The starting design is a 91-residue minibinder that rests mainly its third and fourth helices against a bacterial nuclear transport factor 2 family protein.

Target: MADHDATQLIDAYCAAWSEPDPGRRREILGGVWADGGTYTDPNVHAVGLDDLLAHIGSVVARRPGARVVRTSRVDVHHGLARFAWQVVQADGTALPEGLDLAEFTGDGRIRRIVGFFGPLAKA

Starting design: QENLYTFEEGLEKLKEALKLAEKKFGFEELEKYSEEDADSSDNNLYIFLLQAKKFIEKLEKKADKMSKKKKENIVYDIQYYYTYLSYQLNN

The predicted pose of the binder on its target:
Amino acid sequence: MADHDATQLIDAYCAAWSEPDPGRRREILGGVWADGGTYTDPNVHAVGLDDLLAHIGSVVARRPGARVVRTSRVDVHHGLARFAWQVVQADGTALPEGLDLAEFTGDGRIRRIVGFFGPLAKA
Amino acid sequence: QENLYTFEEGLEKLKEALKLAEKKFGFEELEKYSEEDADSSDNNLYIFLLQAKKFIEKLEKKADKMSKKKKENIVYDIQYYYTYLSYQLNN
């Protein structure tokens, strides 16, 4: 998968987290999410589009006006990507940066997201 | 997602976790490292701890004036900070 294509998929993914309207969010995320694709972070494991949209909806409701912004380039190899992101609150403040791994299908959809909150720390 | 604490429970858990992390990493150890190499990835951990401390202080100053809805909402942010500190305490 070309780096440009991966970046477009990840930016659509972040746009879904930033979209307050449930119908528009489903359109955005459904356009890039693979059938049965999974999302996993330290607190949540979601399987499939409906499960993930329900989770995103609950988070967006708790952070009205917030956005998720990609804060790094997207590094890609073998259909895998890594990128950084931040939640930017309505008042302009941000939560600490998070880090994600993404896995893509051969037809250019997101099959898996694995996320971690906070920065890497030196051993 | 049903792991959320009440605001009061979450704030106390976050405060305890920060205190334990400060002890584990040592204030002198953080200062010593910063003096030796200010550009290392250890600066990211120190910066996170400072940001968590400022977040807690902000909540303590305004908790008595926060609505129930605001308290329910900010629990998601408390959980975000707490989750990272839990990583560091379990290593």
């Amino acid at each position: 998968m070309a780096d440009h294509d991966a970046t477009q998929l990840i930016d659509a993914y972040c746009a879904a987290w930033s979209e307050p309207d449930p119908g528009r969010r489903r359109e955005i995320l459904g356009g890039v999410w693979a059938d049965g694709g999974t999302y996993t972070d330290p607190n949540v494991h979601a399987v499939g589009l409906d499960d993930l949209l329900a989770h995103i909806g609950s988070v967006v409701a708790r952070r009205p006006g917030a956005r998720v912004v990609r804060t790094s380039r997207v590094d890609v190899h073998h259909g895998l990507a890594r990128f950084a992101w931040q939640v930017v609150q309505a008042d302009g403040t941000a939560l600490p940066e998070g880090l994600d791994l993404a896995e893509f299908t051969g037809d250019g959809r997101i099959r898996r997201i694995v996320g971690f909150f906070g920065p890497l720390a030196k051993a | 997602q049903e792991n959320l604490y009440t605001f009061e429970e979450g704030l106390e858990k976050l405060k305890e976790a920060l205190k334990l992390a400060e002890k584990k990493f040592g204030f002198e150890e953080l200062e010593k490292y910063s003096e030796e190499d200010a550009d290392s990835s250890d600066n990211n951990l120190y910066i996170f701890l400072l940001q968590a401390k400022k977040f807690i202080e902000k909540l303590e100053k305004k908790a008595d004036k926060m609505s129930k809805k605001k308290k329910e909402n900010i629990v998601y942010d408390i959980q975000y900070y707490y989750t990272y500190l839990s990583y560091q305490l379990n290593n």

The binder's F48, Y80, Y81 and Y84 cover a largely nonpolar patch around target L95, P96, F117 and P119, while binder D77 forms a salt bridge with target R63. All structures and binding outcomes here are computed, not measured. Each step makes substitutions in the parent, the best binder so far.

Step 1. Binder F48 touches target P96, G118 and P119, Y76 meets target V59 and R62, and L30 has no steady partner. Do L30→H, F48→Y and Y76→F weaken predicted binding?

Prediction: Yes, severely. The variant cannot be placed reliably on the target, so contacts cannot identify the cause.

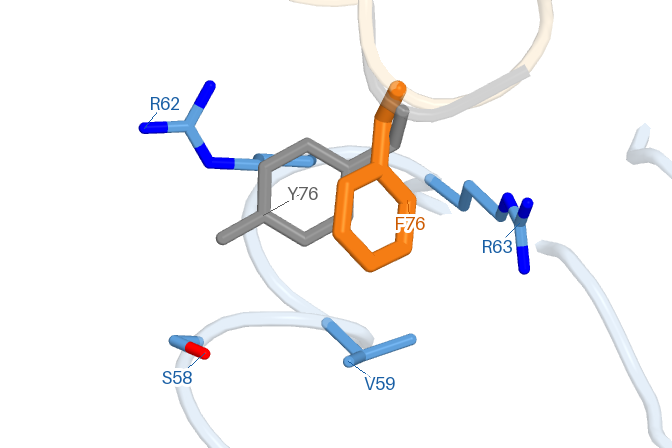
Y76→F, old side chain gray and new orange, with target V59, R62 and R63 in blue. Throughout, dashed lines are the polar contacts of just the one model drawn; only those that persist from model to model count as bonds in the text.

Step 2. Besides its salt bridge, binder D77 hydrogen-bonds to target Q89 and touches target L95. How does predicted affinity change with Y76→F and D77→N?

Prediction: It falls. F76 adds target R63, V87 and L95 to its contacts, while N77 keeps the hydrogen bond but loses the salt bridge. The missing charge probably outweighs the extra packing.

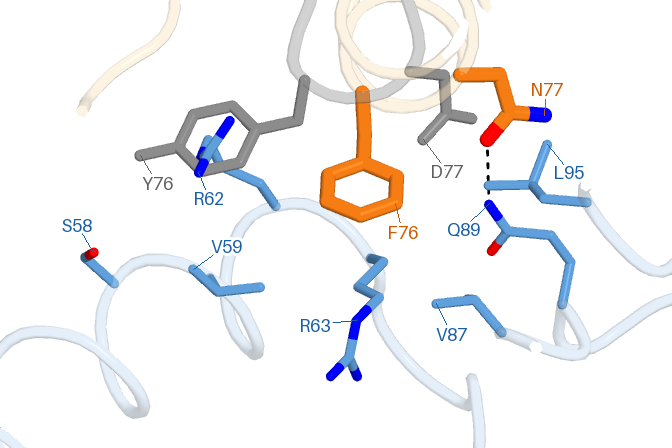
Y76→F and D77→N near target R62, R63, Q89 and L95.

Step 3. Binder Q1 touches target V44 and hydrogen-bonds to target H55; N73 leans on target R62. Is the modelled effect of Q1→L, F48→Y and N73→E on affinity positive, negative or null?

Prediction: Strongly negative. No dependable complex emerges. F48→Y, shared with step 1, is a suspect but is not isolated.

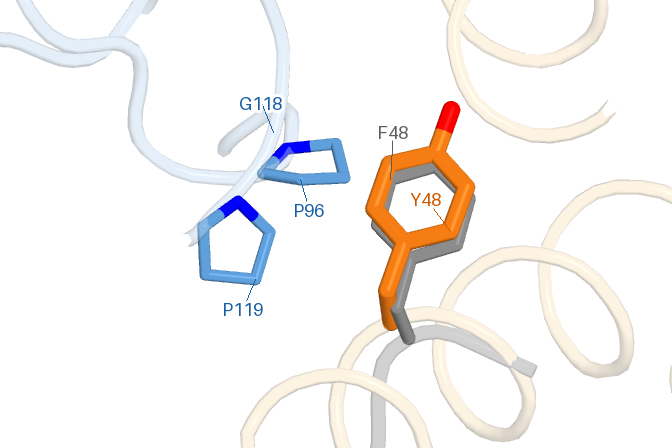
F48→Y beside target P96, G118 and P119.

Step 4. Binder L45 grazes target A121. In which direction do L45→V and Y76→F push predicted binding?

Prediction: It stays about level, and the parent is kept. V45 settles against target A121 and F76 adds target R63, while binder F48 loses target P119. The Y76 hydroxyl appears dispensable, which points to D77→N in step 2.

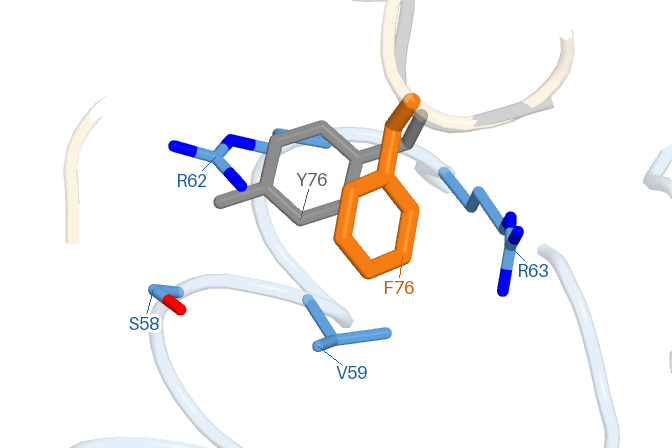
Y76→F beside target V59, R62 and R63.

Step 5. Binder Y80 nestles among target W85, L95, P96 and F117, hydrogen-bonding to the P96 backbone. Would a Q1→D, Y80→W variant be expected to bind less well than the parent?

Prediction: Yes, less well. D1 disengages, and W80 loses target W85 and the hydrogen bond. Tryptophan may fit poorly, though either substitution could contribute.

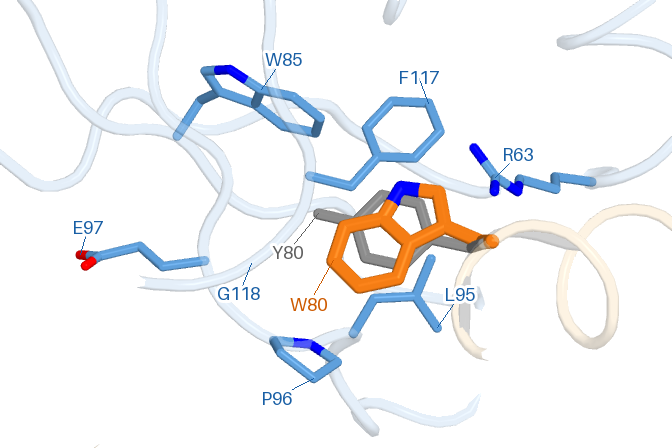
Y80→W among target W85, L95, P96 and F117.

Step 6. Binder Q51 rests on target P96, while S41 and K58 brush target K122 and D91, respectively. Do S41→V, Q51→V and K58→H weaken modelled binding?

Prediction: Yes, greatly. None of the new residues holds a steady contact. Valine may be too short at 51, and it favors helices less than glutamine does.

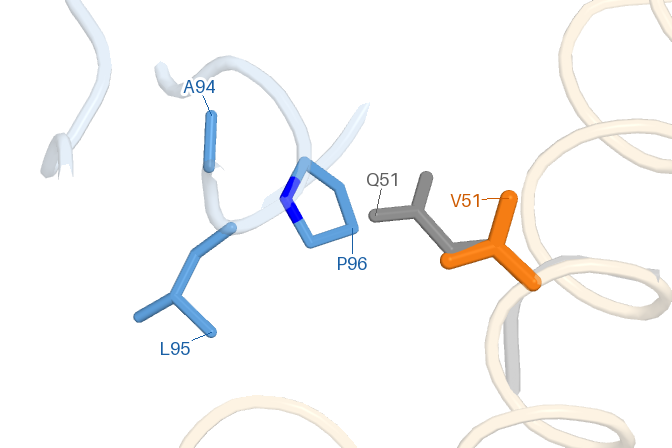
Q51→V near target A94, L95 and P96.

Step 7. Binder Q88 skims target A121, whereas Y80 is closely surrounded. What happens to predicted affinity with Y80→Q and Q88→K?

Prediction: It falls steeply. The binder's placement becomes uncertain, plausibly because glutamine cannot replace a ring among nonpolar neighbors.

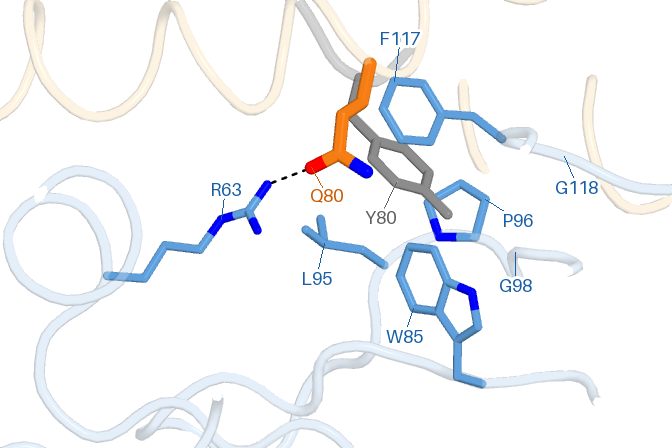
Y80→Q among target W85, L95, P96 and F117.

Step 8. Binder F48 and Y80 both touch target P96. Is the computed effect of F48→Y and Y80→R on affinity positive, negative or null?

Prediction: Strongly negative. No trustworthy arrangement results. Burying arginine's charge near target R63 is one likely cost.

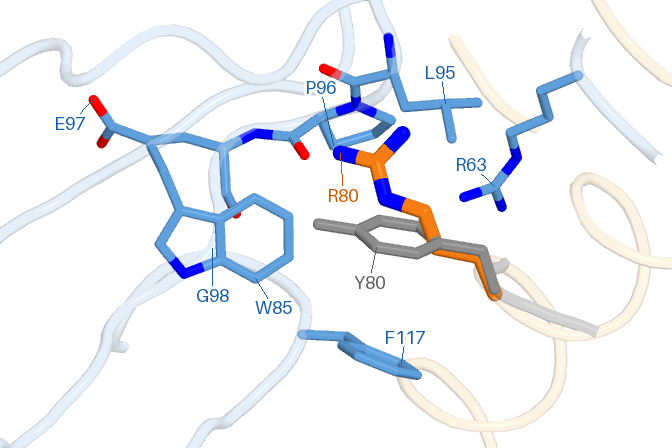
Y80→R, laid onto the earlier design's pose, near target R63, W85 and F117.

Step 9. Binder T83 touches target P42 and F117; Y84 covers target G118 and P119, hydrogen-bonding to the latter's backbone. Which way do Q51→Y, T83→V and Y84→Q push predicted binding?

Prediction: Sharply downward. With the complex uncertain and three interface residues changed, losing the Y84 ring is only one possible cause.

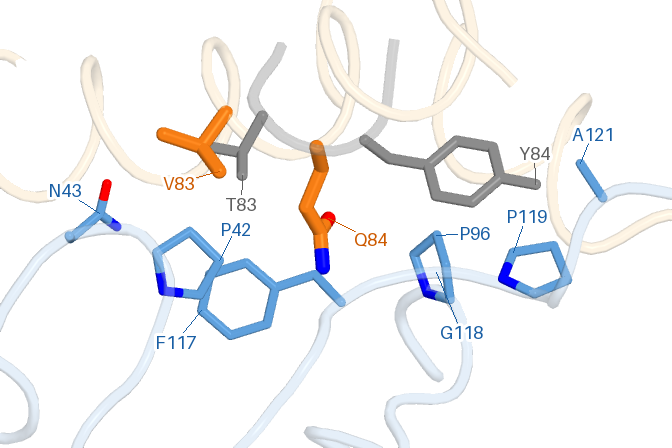
Y84→Q and T83→V near target P42, F117, G118 and P119.

Step 10. Binder Q1 reaches target H55, and F48 spans target P96, G118 and P119. Is a Q1→E, F48→I variant predicted to bind less well than the parent?

Prediction: Yes, less well. E1 loses its partners and I48 loses target G118, although binder Y80 gains a hydrogen bond to that glycine's backbone. A flat ring may cover this surface better than a branched chain.

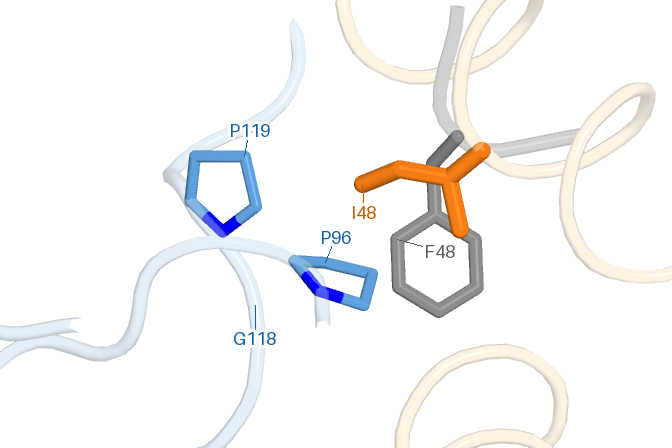
F48→I beside target P96, G118 and P119.

Step 11. Binder Y87 touches target P42 and F116 and hydrogen-bonds to the target's F117 backbone. Do Q51→F, N73→S and Y87→F weaken predicted binding?

Prediction: Yes, drastically. There are no reliable contacts to interpret, though Q51 is again replaced in a large loss.

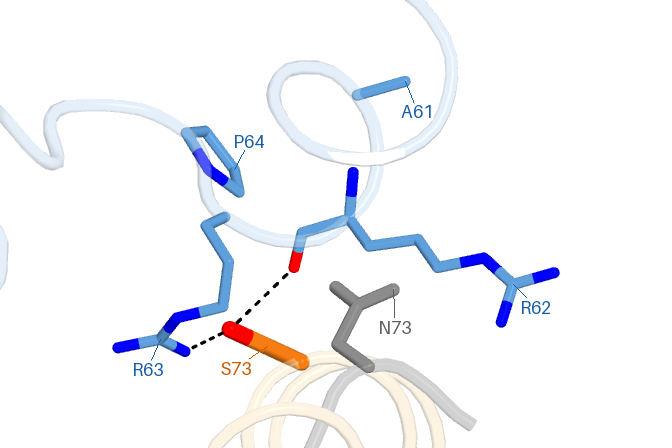
N73→S near target R62, R63 and P64.

Step 12. Binder S41 only brushes target K122, while Y87 lies against target P42 and F116. How does predicted affinity respond to S41→K and Y87→A?

Prediction: It rises, and this variant becomes the parent. K41 remains marginal, A87 has no steady partner, and binder D39 gains a backbone hydrogen bond with target K122. These contacts do not readily explain the gain, but Y87 appears unnecessary.

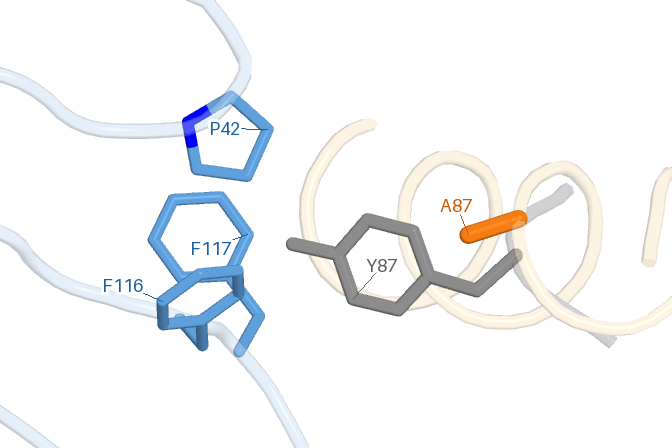
Y87→A near target P42, F116 and F117.

Step 13. Binder Y80 and Y81 share target L95 and P96, and Y84 covers target F117 through P119. Is the modelled effect of Y80→I, Y81→T and Y84→H on affinity positive, negative or null?

Prediction: Strongly negative. The binder finds no convincing position, probably because so much aromatic surface disappears at once.

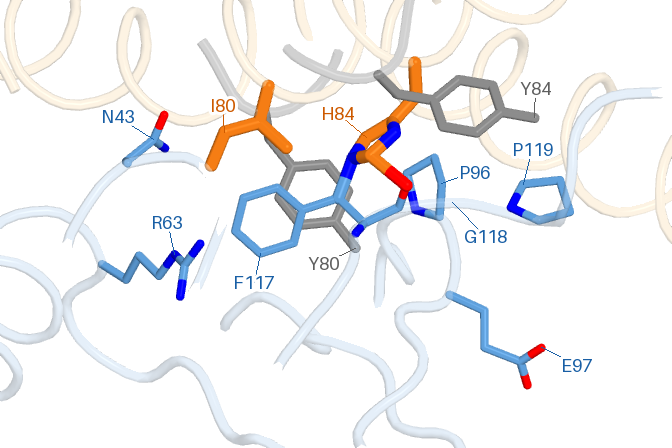
Y80→I and Y84→H near target P96, F117 and P119.

Step 14. Binder Q51 now also hydrogen-bonds to the target's A94 backbone, Y76 also touches target R63, and S40 has no steady partner. Which way do S40→P, Q51→K and Y76→F push computed binding?

Prediction: Downward. F76 keeps its contacts, but K51 loses the hydrogen bond, and binder D39 and D42 lose theirs to target K122. Proline may distort the second helix.

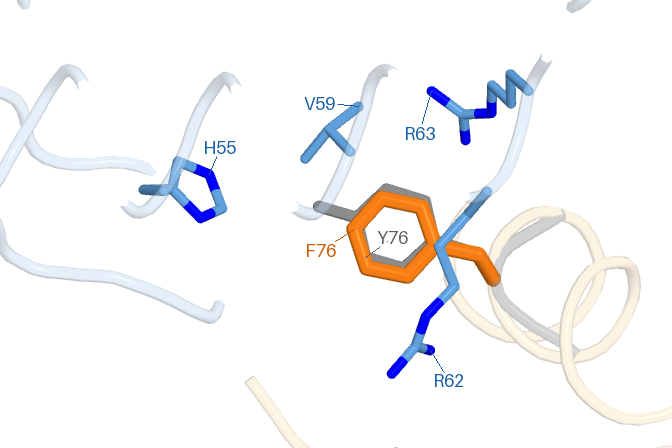
Y76→F near target H55, V59, R62 and R63.

Step 15. Binder E72 makes a backbone hydrogen bond with target R62, which N73 also touches. Would an E72→V, N73→L, Y80→D variant be expected to bind less well than the parent?

Prediction: Yes, far less well. Its placement is unresolved. Short, charged aspartate probably suits the nonpolar surroundings of position 80 poorly.

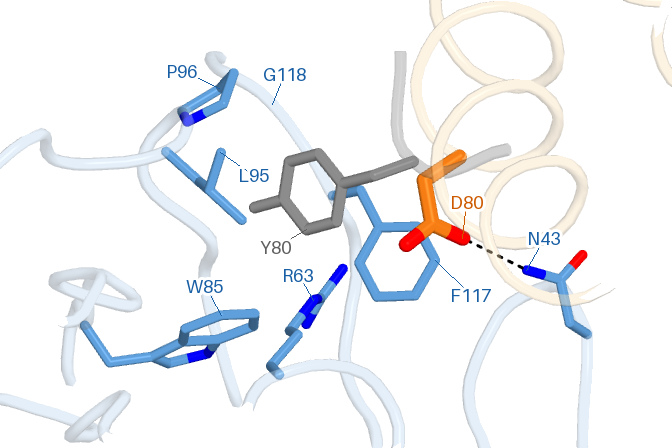
Y80→D among target W85, L95, P96 and F117.

Step 16. Binder N44 touches target P119, which L45 now grazes, and Y76 meets target V59, R62 and R63. Do N44→A, L45→V and Y76→F weaken predicted binding?

Prediction: No, they strengthen it, giving a new parent. A44 and F76 keep their contacts, and binder V45 and F25 engage target A121. Binder Q1 and N3 gain hydrogen bonds to target R62, while D39 loses its bond to target K122. Smaller side chains may let the helices settle closer. Step 4 lacks N44→A but also has a different parent, so alanine cannot take sole credit.

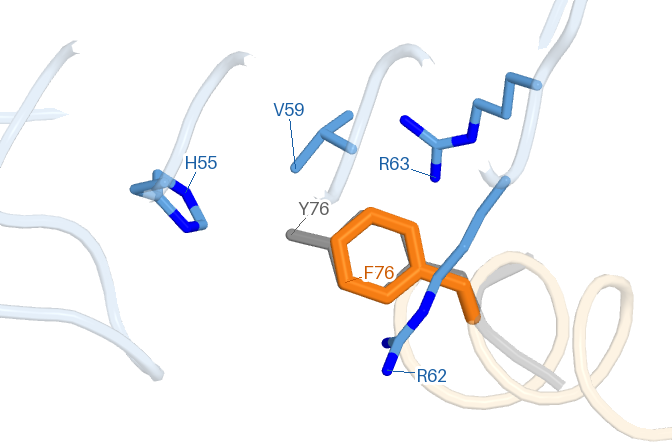
Y76→F alongside target H55, V59, R62 and R63.

Step 17. Binder K41 now makes a backbone hydrogen bond with target K122, and D77 still pairs with target R63. How does predicted affinity change with K41→V and D77→N?

Prediction: It falls. V41 touches target L120, A121 and K122, but the K41 hydrogen bond and the salt bridge vanish. As in step 2, added packing seems not to replace the charge pair.

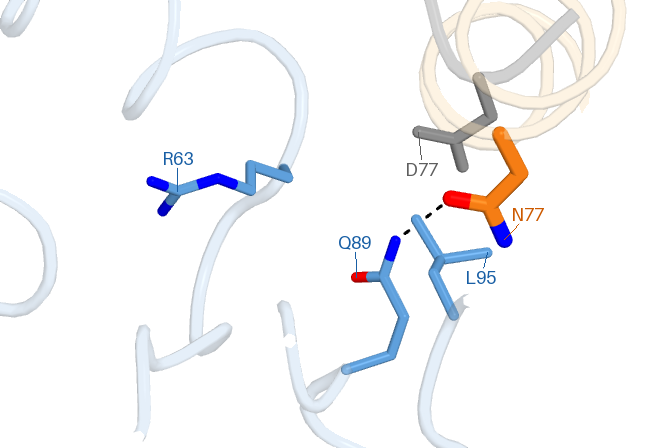
D77→N near target R63, Q89 and L95.

Step 18. Binder E22 has no steady partner, K41 holds target K122, and F48 spans target P96, G118 and P119. Is the expected effect of E22→M, K41→S and F48→Y on affinity positive, negative or null?

Prediction: Negative. Y48 keeps the same contacts and M22 makes none, while binder S41 and D42 release target K122. That release may explain the decline, though a cost from the added hydroxyl remains possible.

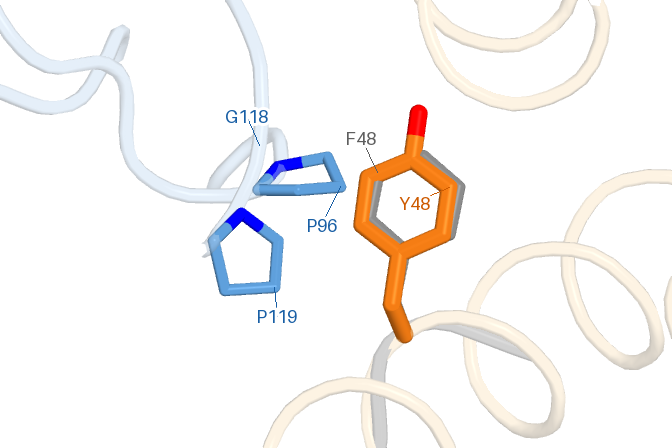
F48→Y against target P96, G118 and P119.

The best design comes from step 16. It carries S41→K, N44→A, L45→V, Y76→F and Y87→A, has a confidently modelled interface, and is predicted to bind far better than the start.

Final design: QENLYTFEEGLEKLKEALKLAEKKFGFEELEKYSEEDADSKDNAVYIFLLQAKKFIEKLEKKADKMSKKKKENIVFDIQYYYTYLSAQLNN

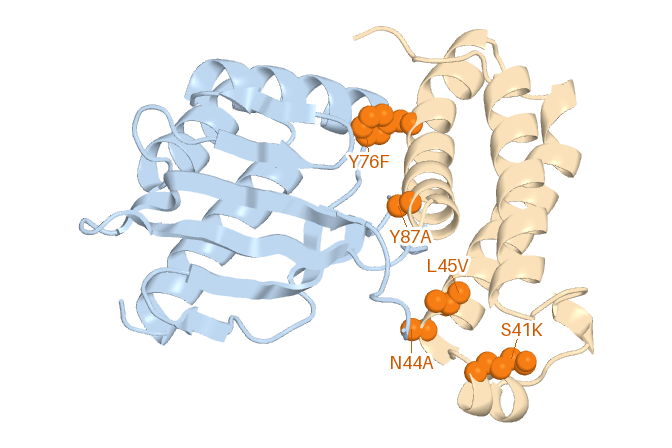
The final complex, target pale blue and binder pale orange, with side chains that differ from the start as orange spheres.

The predictions favor an aromatic core of binder F48, Y80, Y81 and Y84 over target L95, P96 and F117 through P119, with tyrosines 80 and 84 also hydrogen-bonding to the target backbone. Around it, they favor aspartate at binder position 77 for target R63, glutamine at 51 for target A94 and P96, and a ring at 76 that needs no hydroxyl. Small residues at 44, 45 and 87 and lysine at 41 accompany the gains, although none is tested alone.

Predicted binding drops in every variant that replaces Y80, F48 or Q51, or neutralizes D77, always alongside other substitutions. Those changes are the ones to avoid, especially charged or small side chains at binder position 80.